The target is a DUF2190 family protein from a Candidatus Pacearchaeota archaeon, possibly a single domain of it: MSTPFNPTLVVTRKCNADLSSSDWLLVSCVGDDDIEVAGTTSTATGDLCIGALTNDVADGSSTEVYVPVQMGGMIKVLVGTGGITAGDLAMADDDGTAIDVATGKYAFGIALETHAAGDVGAFLFAPSYYEEG

The starting design is an antibody Fv with these heavy and light variable domains: VH: EVQLQESGPSLVKPSQTLSLTCSVTGDSVSYHYWSWIRKFPGNKLEYMGYIKPSGRIGYHPSLKSRISITRDTSKNQHYLQLSSVTTEDTATYYCANEDRGYWGEGTLVTVSA VL: DIVLTQSPATLSVTPGDSVSLSCRASQSVGRGLHWYQQKSHESPRLLIKYLSMRASGIPSRFSGSGSGTDFTLSINSVETEDFGMYFCQQLRGWPFTFGGGTKLEIK

Predicted complex (target, then binder):
Amino acid sequence: MSTPFNPTLVVTRKCNADLSSSDWLLVSCVGDDDIEVAGTTSTATGDLCIGALTNDVADGSSTEVYVPVQMGGMIKVLVGTGGITAGDLAMADDDGTAIDVATGKYAFGIALETHAAGDVGAFLFAPSYYEEG
Amino acid sequence: EVQLQESGPSLVKPSQTLSLTCSVTGDSVSYHYWSWIRKFPGNKLEYMGYIKPSGRIGYHPSLKSRISITRDTSKNQHYLQLSSVTTEDTATYYCANEDRGYWGEGTLVTVSA
Amino acid sequence: DIVLTQSPATLSVTPGDSVSLSCRASQSVGRGLHWYQQKSHESPRLLIKYLSMRASGIPSRFSGSGSGTDFTLSINSVETEDFGMYFCQQLRGWPFTFGGGTKLEIK
Repeated sequence: MSTPFNPTLVVTRKCNADLSSSDWLLVSCVGDDDIEVAGTTSTATGDLCIGALTNDVADGSSTEVYVPVQMGGMIKVLVGTGGITAGDLAMADDDGTAIDVATGKYAFGIALETHAAGDVGAFLFAPSYYEEG
Repeated sequence: EVQLQESGPSLVKPSQTLSLTCSVTGDSVSYHYWSWIRKFPGNKLEYMGYIKPSGRIGYHPSLKSRISITRDTSKNQHYLQLSSVTTEDTATYYCANEDRGYWGEGTLVTVSA
Repeated sequence: DIVLTQSPATLSVTPGDSVSLSCRASQSVGRGLHWYQQKSHESPRLLIKYLSMRASGIPSRFSGSGSGTDFTLSINSVETEDFGMYFCQQLRGWPFTFGGGTKLEIK
């Protein structure tokens, strides 16, 4: 007998930037073996994400930092302003938080529950391009 | 760079409808959460309502019967309508995407006979 | 409605001092709390979002901390451009609400 599965693929990724105060934020690849908080420097709102950071990474170093990234299954992401409704597609805002997807942008996944802004929300990680209506 | 600019009347008579336009440049109104926030005399801020990319809308409960927030993606604008205004609606009105730090300059609207 | 109570109402300091501004919520808002600065005749400026995340372009002398109901904005070594009004805003419960503000003024 089994309960519902929530397998989480967590993979260590290298980052060459300070990730302090970046708990539960979405990240994107920005080079060979390098990541950034999605939407902040080389990427923009609704660009493709590879996953989300986990708990607080208190490291002020600008040199190689290895961090766990939730890259599959159910992931936890800080929900941005406006919240998110269960079943809606979500994208990264320009601060790595989860917001409603917009036409012409990449969704990183589907909200599994309704969440208010500031919640660490549950999402199915399933990157896709959101087609215009 | 993203810029927001409010436009509309600065003086409105009681019982009329206040209509304001927010023009957005440097970004699309269909991609983000957009809000109206007003600041009363005495520095009290009130979050009036918002519209999400999905088209979902939230209105402050005290304004629900007389507020409308809409957008026009072809003009890249979003709008506030507040009906049946009284002198208590005198305030500086801001359009904003506040969680990204974008605010219009604000427009003072005075409601007076 | 979630009430945010800011204290003190006014804080008089000399440039170079370090200060802490308090915001207390009537019920838990989790990480759903932002801090703004507003100077005379200007629009609000976002400083801190989601409890502790500095907004883009905000100097590191600004930091946010706290827990579900008690929040602090810290300014390390106040500069002359930091004087003005500071507001907290909660985004956890609808309607979203603001605190009454703390005026930071020169001694």

Every structure and outcome here is computed, and none has been tested by experiment. Binder residues carry H: or L: for their chain, target residues have no prefix, and numbering runs sequentially along each chain.

The Fv sits on an acidic patch of strands and loops. H:K52, H:R56, H:R100, L:K49 and L:R92 form salt bridges with D100, D88, D94, D95 and D119, respectively, while H:Y33, H:D99 and L:Y50 gather around T81. Each variant is built on the incumbent, the best design so far, and compared with it.

Q: H:P53, in CDR-H2, rests against D100. How would binding shift with H:P53→Q?

A: It would probably strengthen. Glutamine hydrogen-bonds to the backbone of D100 and reaches A102. The gain likely comes from its length and its amide, a hydrogen-bond donor that proline lacks. This variant becomes the incumbent.

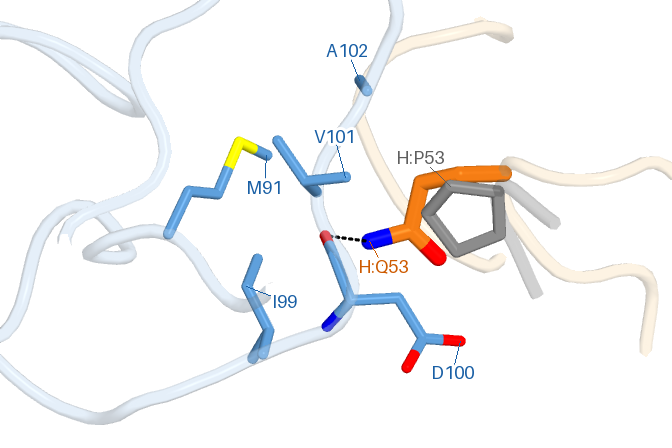
H:P53→Q near D100 and A102, with the old side chain gray, the new one orange and target residues blue. Dashes in these pictures mark polar contacts in a single prediction; the text follows the consensus of the predictions, so the two can differ.

Q: H:Y31, in CDR-H1, lies against K105, and H:E98, in CDR-H3, grazes T81. Should H:Y31→R/H:E98→R be avoided?

A: Yes, predicted binding drops sharply, and the complex cannot be placed reliably. Arginine beside K105 may be repelled, but either substitution could be responsible.

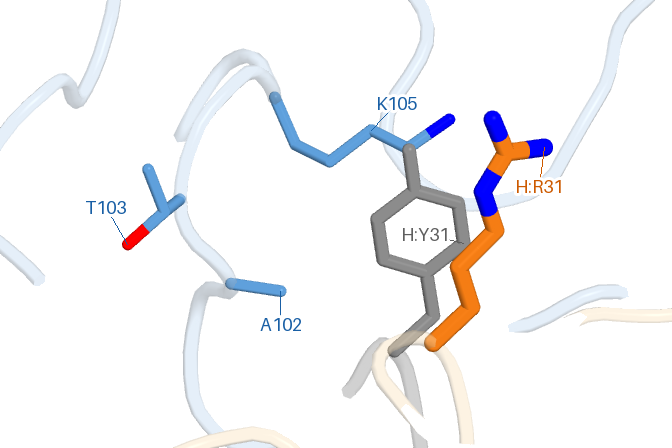
H:Y31→R beside A102, T103 and K105.

Q: L:Y50, in CDR-L2, covers L78, G80 and G118 and hydrogen-bonds to both the backbone and side chain of T81. Is the L:Y50→S version a better binder than the incumbent?

A: No, it is predicted to be far poorer, with no dependable binding position. Serine keeps a hydroxyl but is probably too short to reach T81 or fill the ring's space.

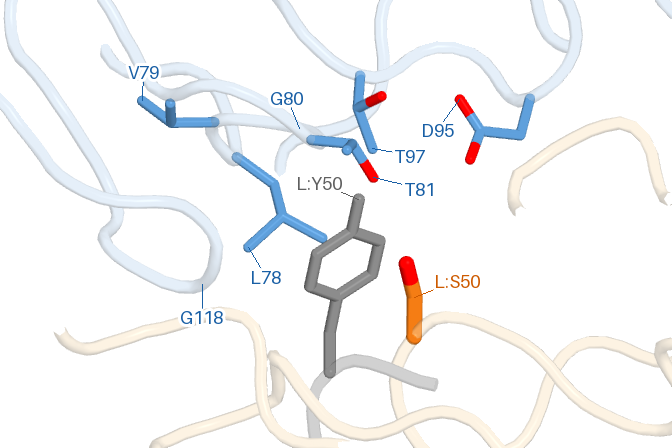
L:Y50→S with L78, G80, T81 and G118.

Q: H:D99, in CDR-H3, hydrogen-bonds to T81 but sits near the like charge of D93. L:L91, in CDR-L3, also touches T81. What would H:D99→R/L:L91→W do to binding?

A: It would likely weaken greatly, and no clear arrangement emerges. Removing the repulsion looks attractive, but two larger side chains may crowd T81. Their separate effects are unknown.

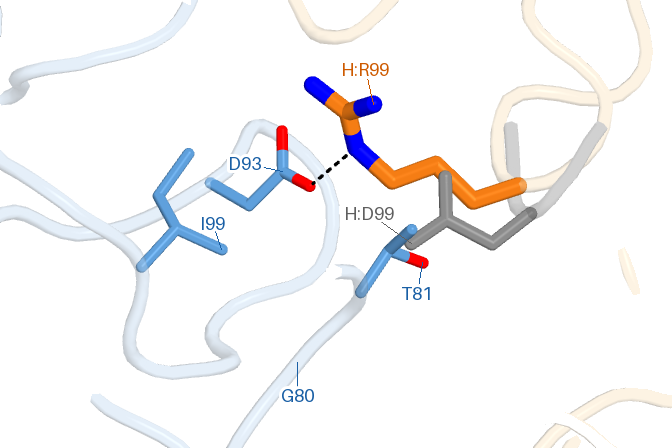
H:D99→R near T81 and D93.

Q: L:R92, in CDR-L3, contacts A116 and forms a salt bridge with D119. Should L:R92→H be avoided?

A: No, it boosts predicted binding. Histidine gives up the salt bridge, keeps A116 and hydrogen-bonds to the backbone of A117. Meanwhile L:R31 gains contact with L78 and a backbone-to-backbone hydrogen bond with G118. The more compact side chain may let the light chain settle closer. The substitution is carried forward.

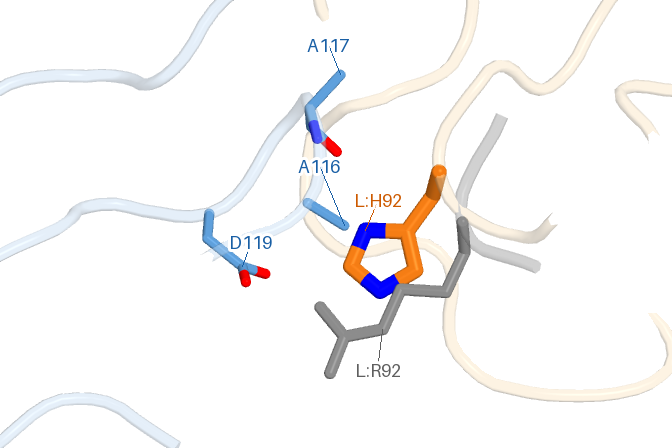
L:R92→H beside A116, A117 and D119.

Q: L:G32, in CDR-L1, brushes A117 and G118, while L:L91 leans on T81. Does L:G32→V/L:L91→Y make a better binder?

A: No, the prediction is far poorer and leaves the binding position uncertain. Both substitutions add bulk where room may be scarce, though neither can be blamed individually.

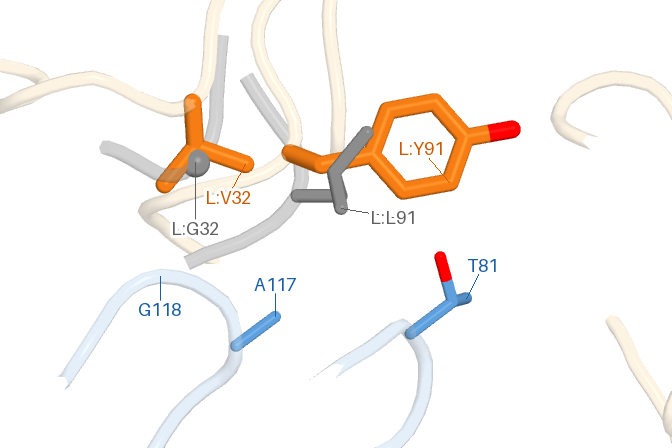
L:G32→V/L:L91→Y with T81, A117 and G118.

Q: H:Q53 bonds to the D100 backbone and touches A102. L:R31, in CDR-L1, lies against L78 and G118 and pairs backbones with G118. How would binding respond to H:Q53→N/L:R31→T?

A: It would probably weaken greatly. The new residues still hydrogen-bond to the D100 and G118 backbones, but lose A102 and L78, and H:H32 slips off D93. New hydrogen bonds from H:K52 to the G83 backbone and from L:H92 to D119 do not compensate. The shorter side chains likely sacrifice useful packing.

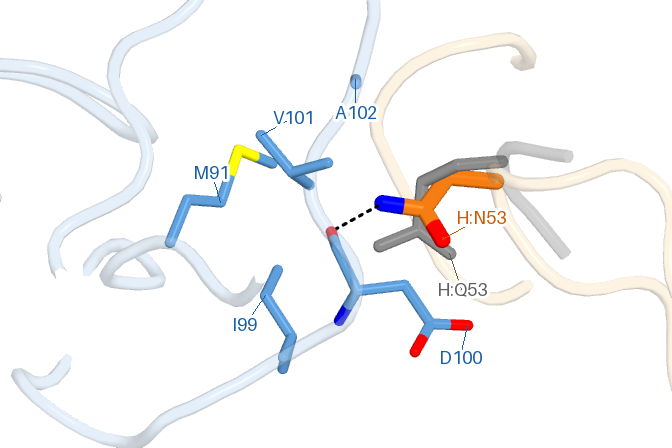
H:Q53→N near D100 and A102.

Q: L:G32 makes only glancing contact with A117 and G118. Should L:G32→P be avoided?

A: Yes, predicted binding falls steeply, with no trustworthy placement of the Fv. Since the valine-containing variant also fared badly, this position may need glycine's small size or backbone freedom.

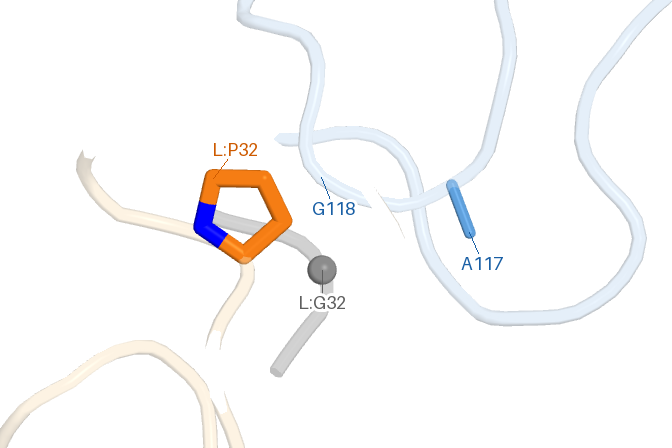
L:G32→P beside A117 and G118.

Q: H:E98 has no lasting target contact in the incumbent. Is the H:E98→L version a better binder?

A: No, it is predicted to be poorer. Leucine finds no steady partner either, and H:H32 loses its hydrogen bond and packing with D93. Direct contacts do not explain this, but glutamate may help position the neighbouring loops.

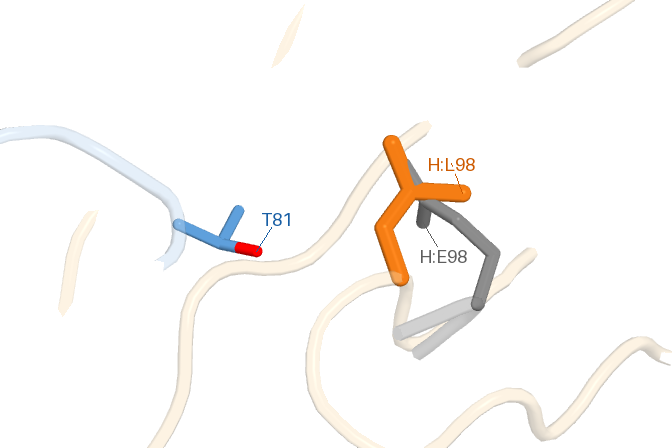
H:E98→L with T81.

Q: L:Y50 now covers L78, G80 and T97 while bonding to T81, and the nearby L:S52 backbone hydrogen-bonds to S21. How would binding shift with L:Y50→K/L:S52→T?

A: It would likely weaken greatly. Lysine keeps the packing partners and adds a salt bridge with D95, but the T81 hydrogen bonds vanish. Threonine only skims S21, and H:H32 lets go of D93. The new charge pair apparently cannot offset these losses.

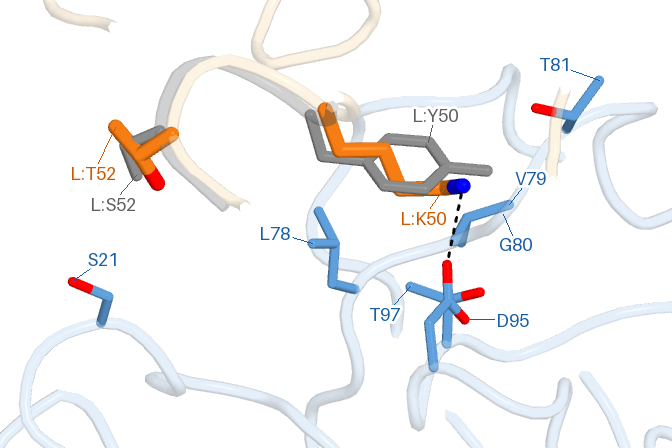
L:Y50→K/L:S52→T with S21, L78, T81 and D95.

Q: H:Q53 still spans the D100 backbone and A102. Should H:Q53→N on its own be avoided?

A: Yes, predicted binding drops. Asparagine, one carbon shorter, keeps the backbone bond but misses A102, and the H:H32 contacts with D93 disappear. Reach therefore seems to matter. The loss is smaller than with L:R31→T included, suggesting that threonine carried its own cost.

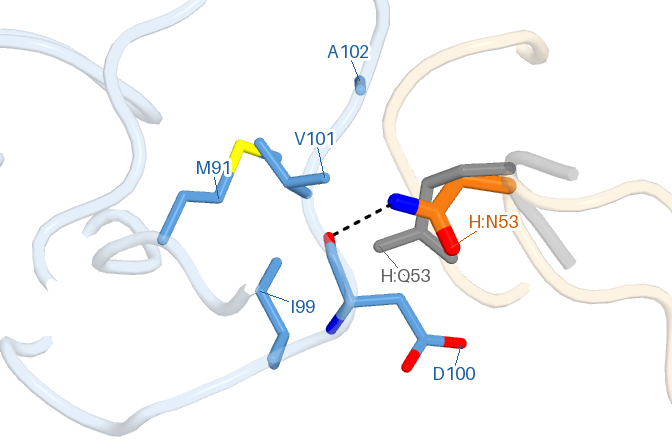
H:Q53→N alone, near D100, V101 and A102.

Q: L:G30, in CDR-L1, just grazes G118, and L:L51, in CDR-L2, has no consistent target contact. Does L:G30→S/L:L51→A make a better binder?

A: Yes, it is predicted to bind better. Serine nestles against G118 and D119 and hydrogen-bonds to D119, while alanine stays clear of the target. A small hydroxyl suits this acidic loop and may explain the gain, but an indirect contribution from alanine remains possible. Both join the incumbent.

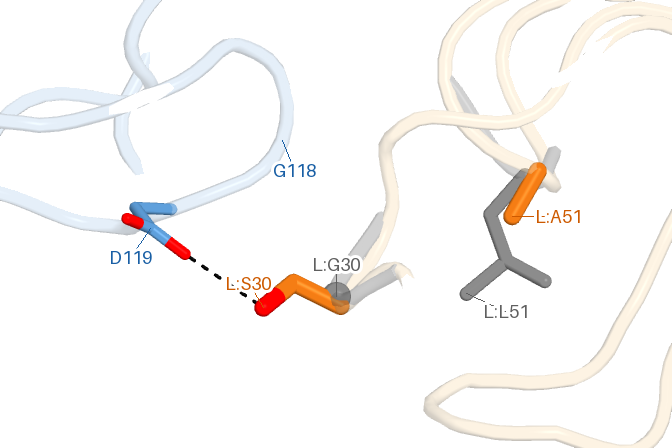
L:G30→S/L:L51→A with G118 and D119.

Q: In the new incumbent, L:Y50 retains its contacts with L78, G80, T97 and T81. What would L:Y50→S do here?

A: Binding would probably weaken, though less severely than before. Serine makes only faint contact with L78 and loses the rest, again suggesting that a hydroxyl needs the ring's reach and surface.

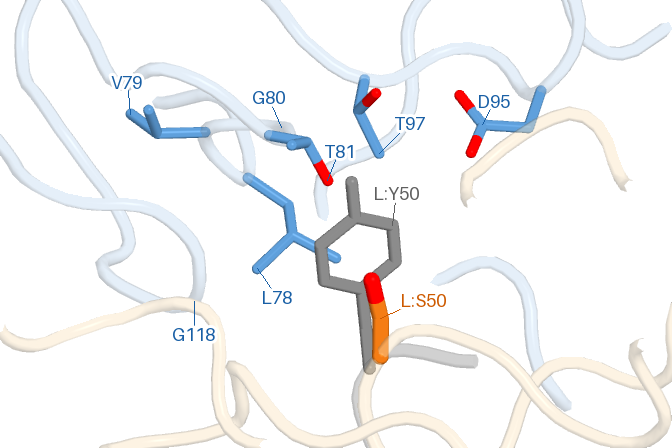
L:Y50→S among L78, G80, T81 and T97.

Q: Given those same tyrosine contacts, should L:Y50→K alone be avoided?

A: Yes, predicted binding drops sharply even with L:S52 intact. Lysine again lies along L78, G80 and T97 and pairs with D95, but makes no hydrogen bond to T81. A flexible, charged side chain seems a poor replacement for a rigid ring with a well-placed hydroxyl.

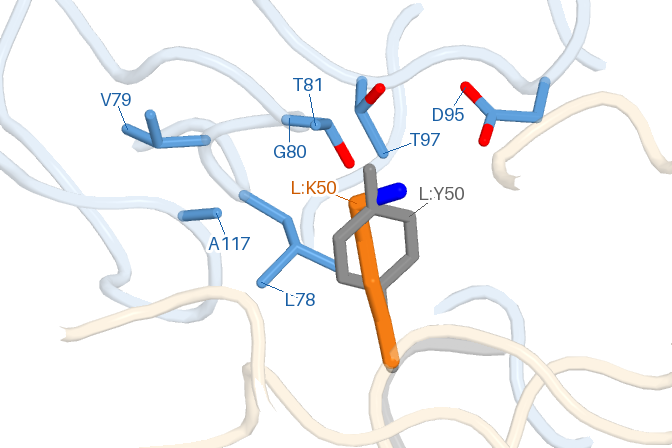
L:Y50→K with L78, T81, D95 and T97.

Q: H:Y31 still rests on K105. Is the H:Y31→W version a better binder?

A: No, the two are predicted to be on par. Tryptophan makes the same contact, so either ring probably serves against lysine's hydrocarbon stretch. The incumbent stays.

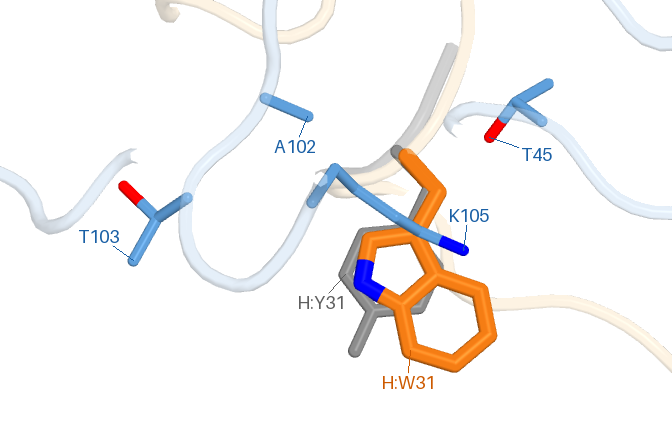
H:Y31→W beside A102, T103 and K105.

The best design overall carries H:P53→Q/L:G30→S/L:L51→A/L:R92→H. It is predicted to bind far better than the start, with a confidently modelled interface. Its sequences are: VH: EVQLQESGPSLVKPSQTLSLTCSVTGDSVSYHYWSWIRKFPGNKLEYMGYIKQSGRIGYHPSLKSRISITRDTSKNQHYLQLSSVTTEDTATYYCANEDRGYWGEGTLVTVSA VL: DIVLTQSPATLSVTPGDSVSLSCRASQSVSRGLHWYQQKSHESPRLLIKYASMRASGIPSRFSGSGSGTDFTLSINSVETEDFGMYFCQQLHGWPFTFGGGTKLEIK

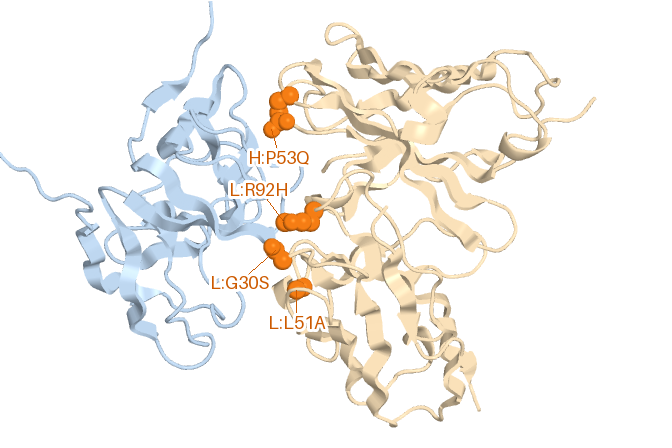
The final complex, with the target pale blue, the binder pale orange and side chains that differ from the start as orange spheres.

The predictions favor a binder centred on T81, with tyrosine at L:50 supplying both packing and hydrogen bonds. They favor glutamine's reach at H:53, an aromatic ring at H:31, and compact polar residues facing the A116–D119 stretch: histidine at L:92 and serine at L:30, the latter tried only alongside alanine at L:51. Basic residues at H:52, H:56, H:100, L:31 and L:49 meet the target's aspartates, and H:H32 holds D93.

They argue for keeping L:G32 and H:E98, and against shortening H:Q53 or L:R31. Adding bulk at H:99 and L:91 together also fares poorly. Although the site is acidic, extra positive charge is no shortcut: the modelled interface appears to depend more on close fit and well-placed hydrogen bonds than on another salt bridge.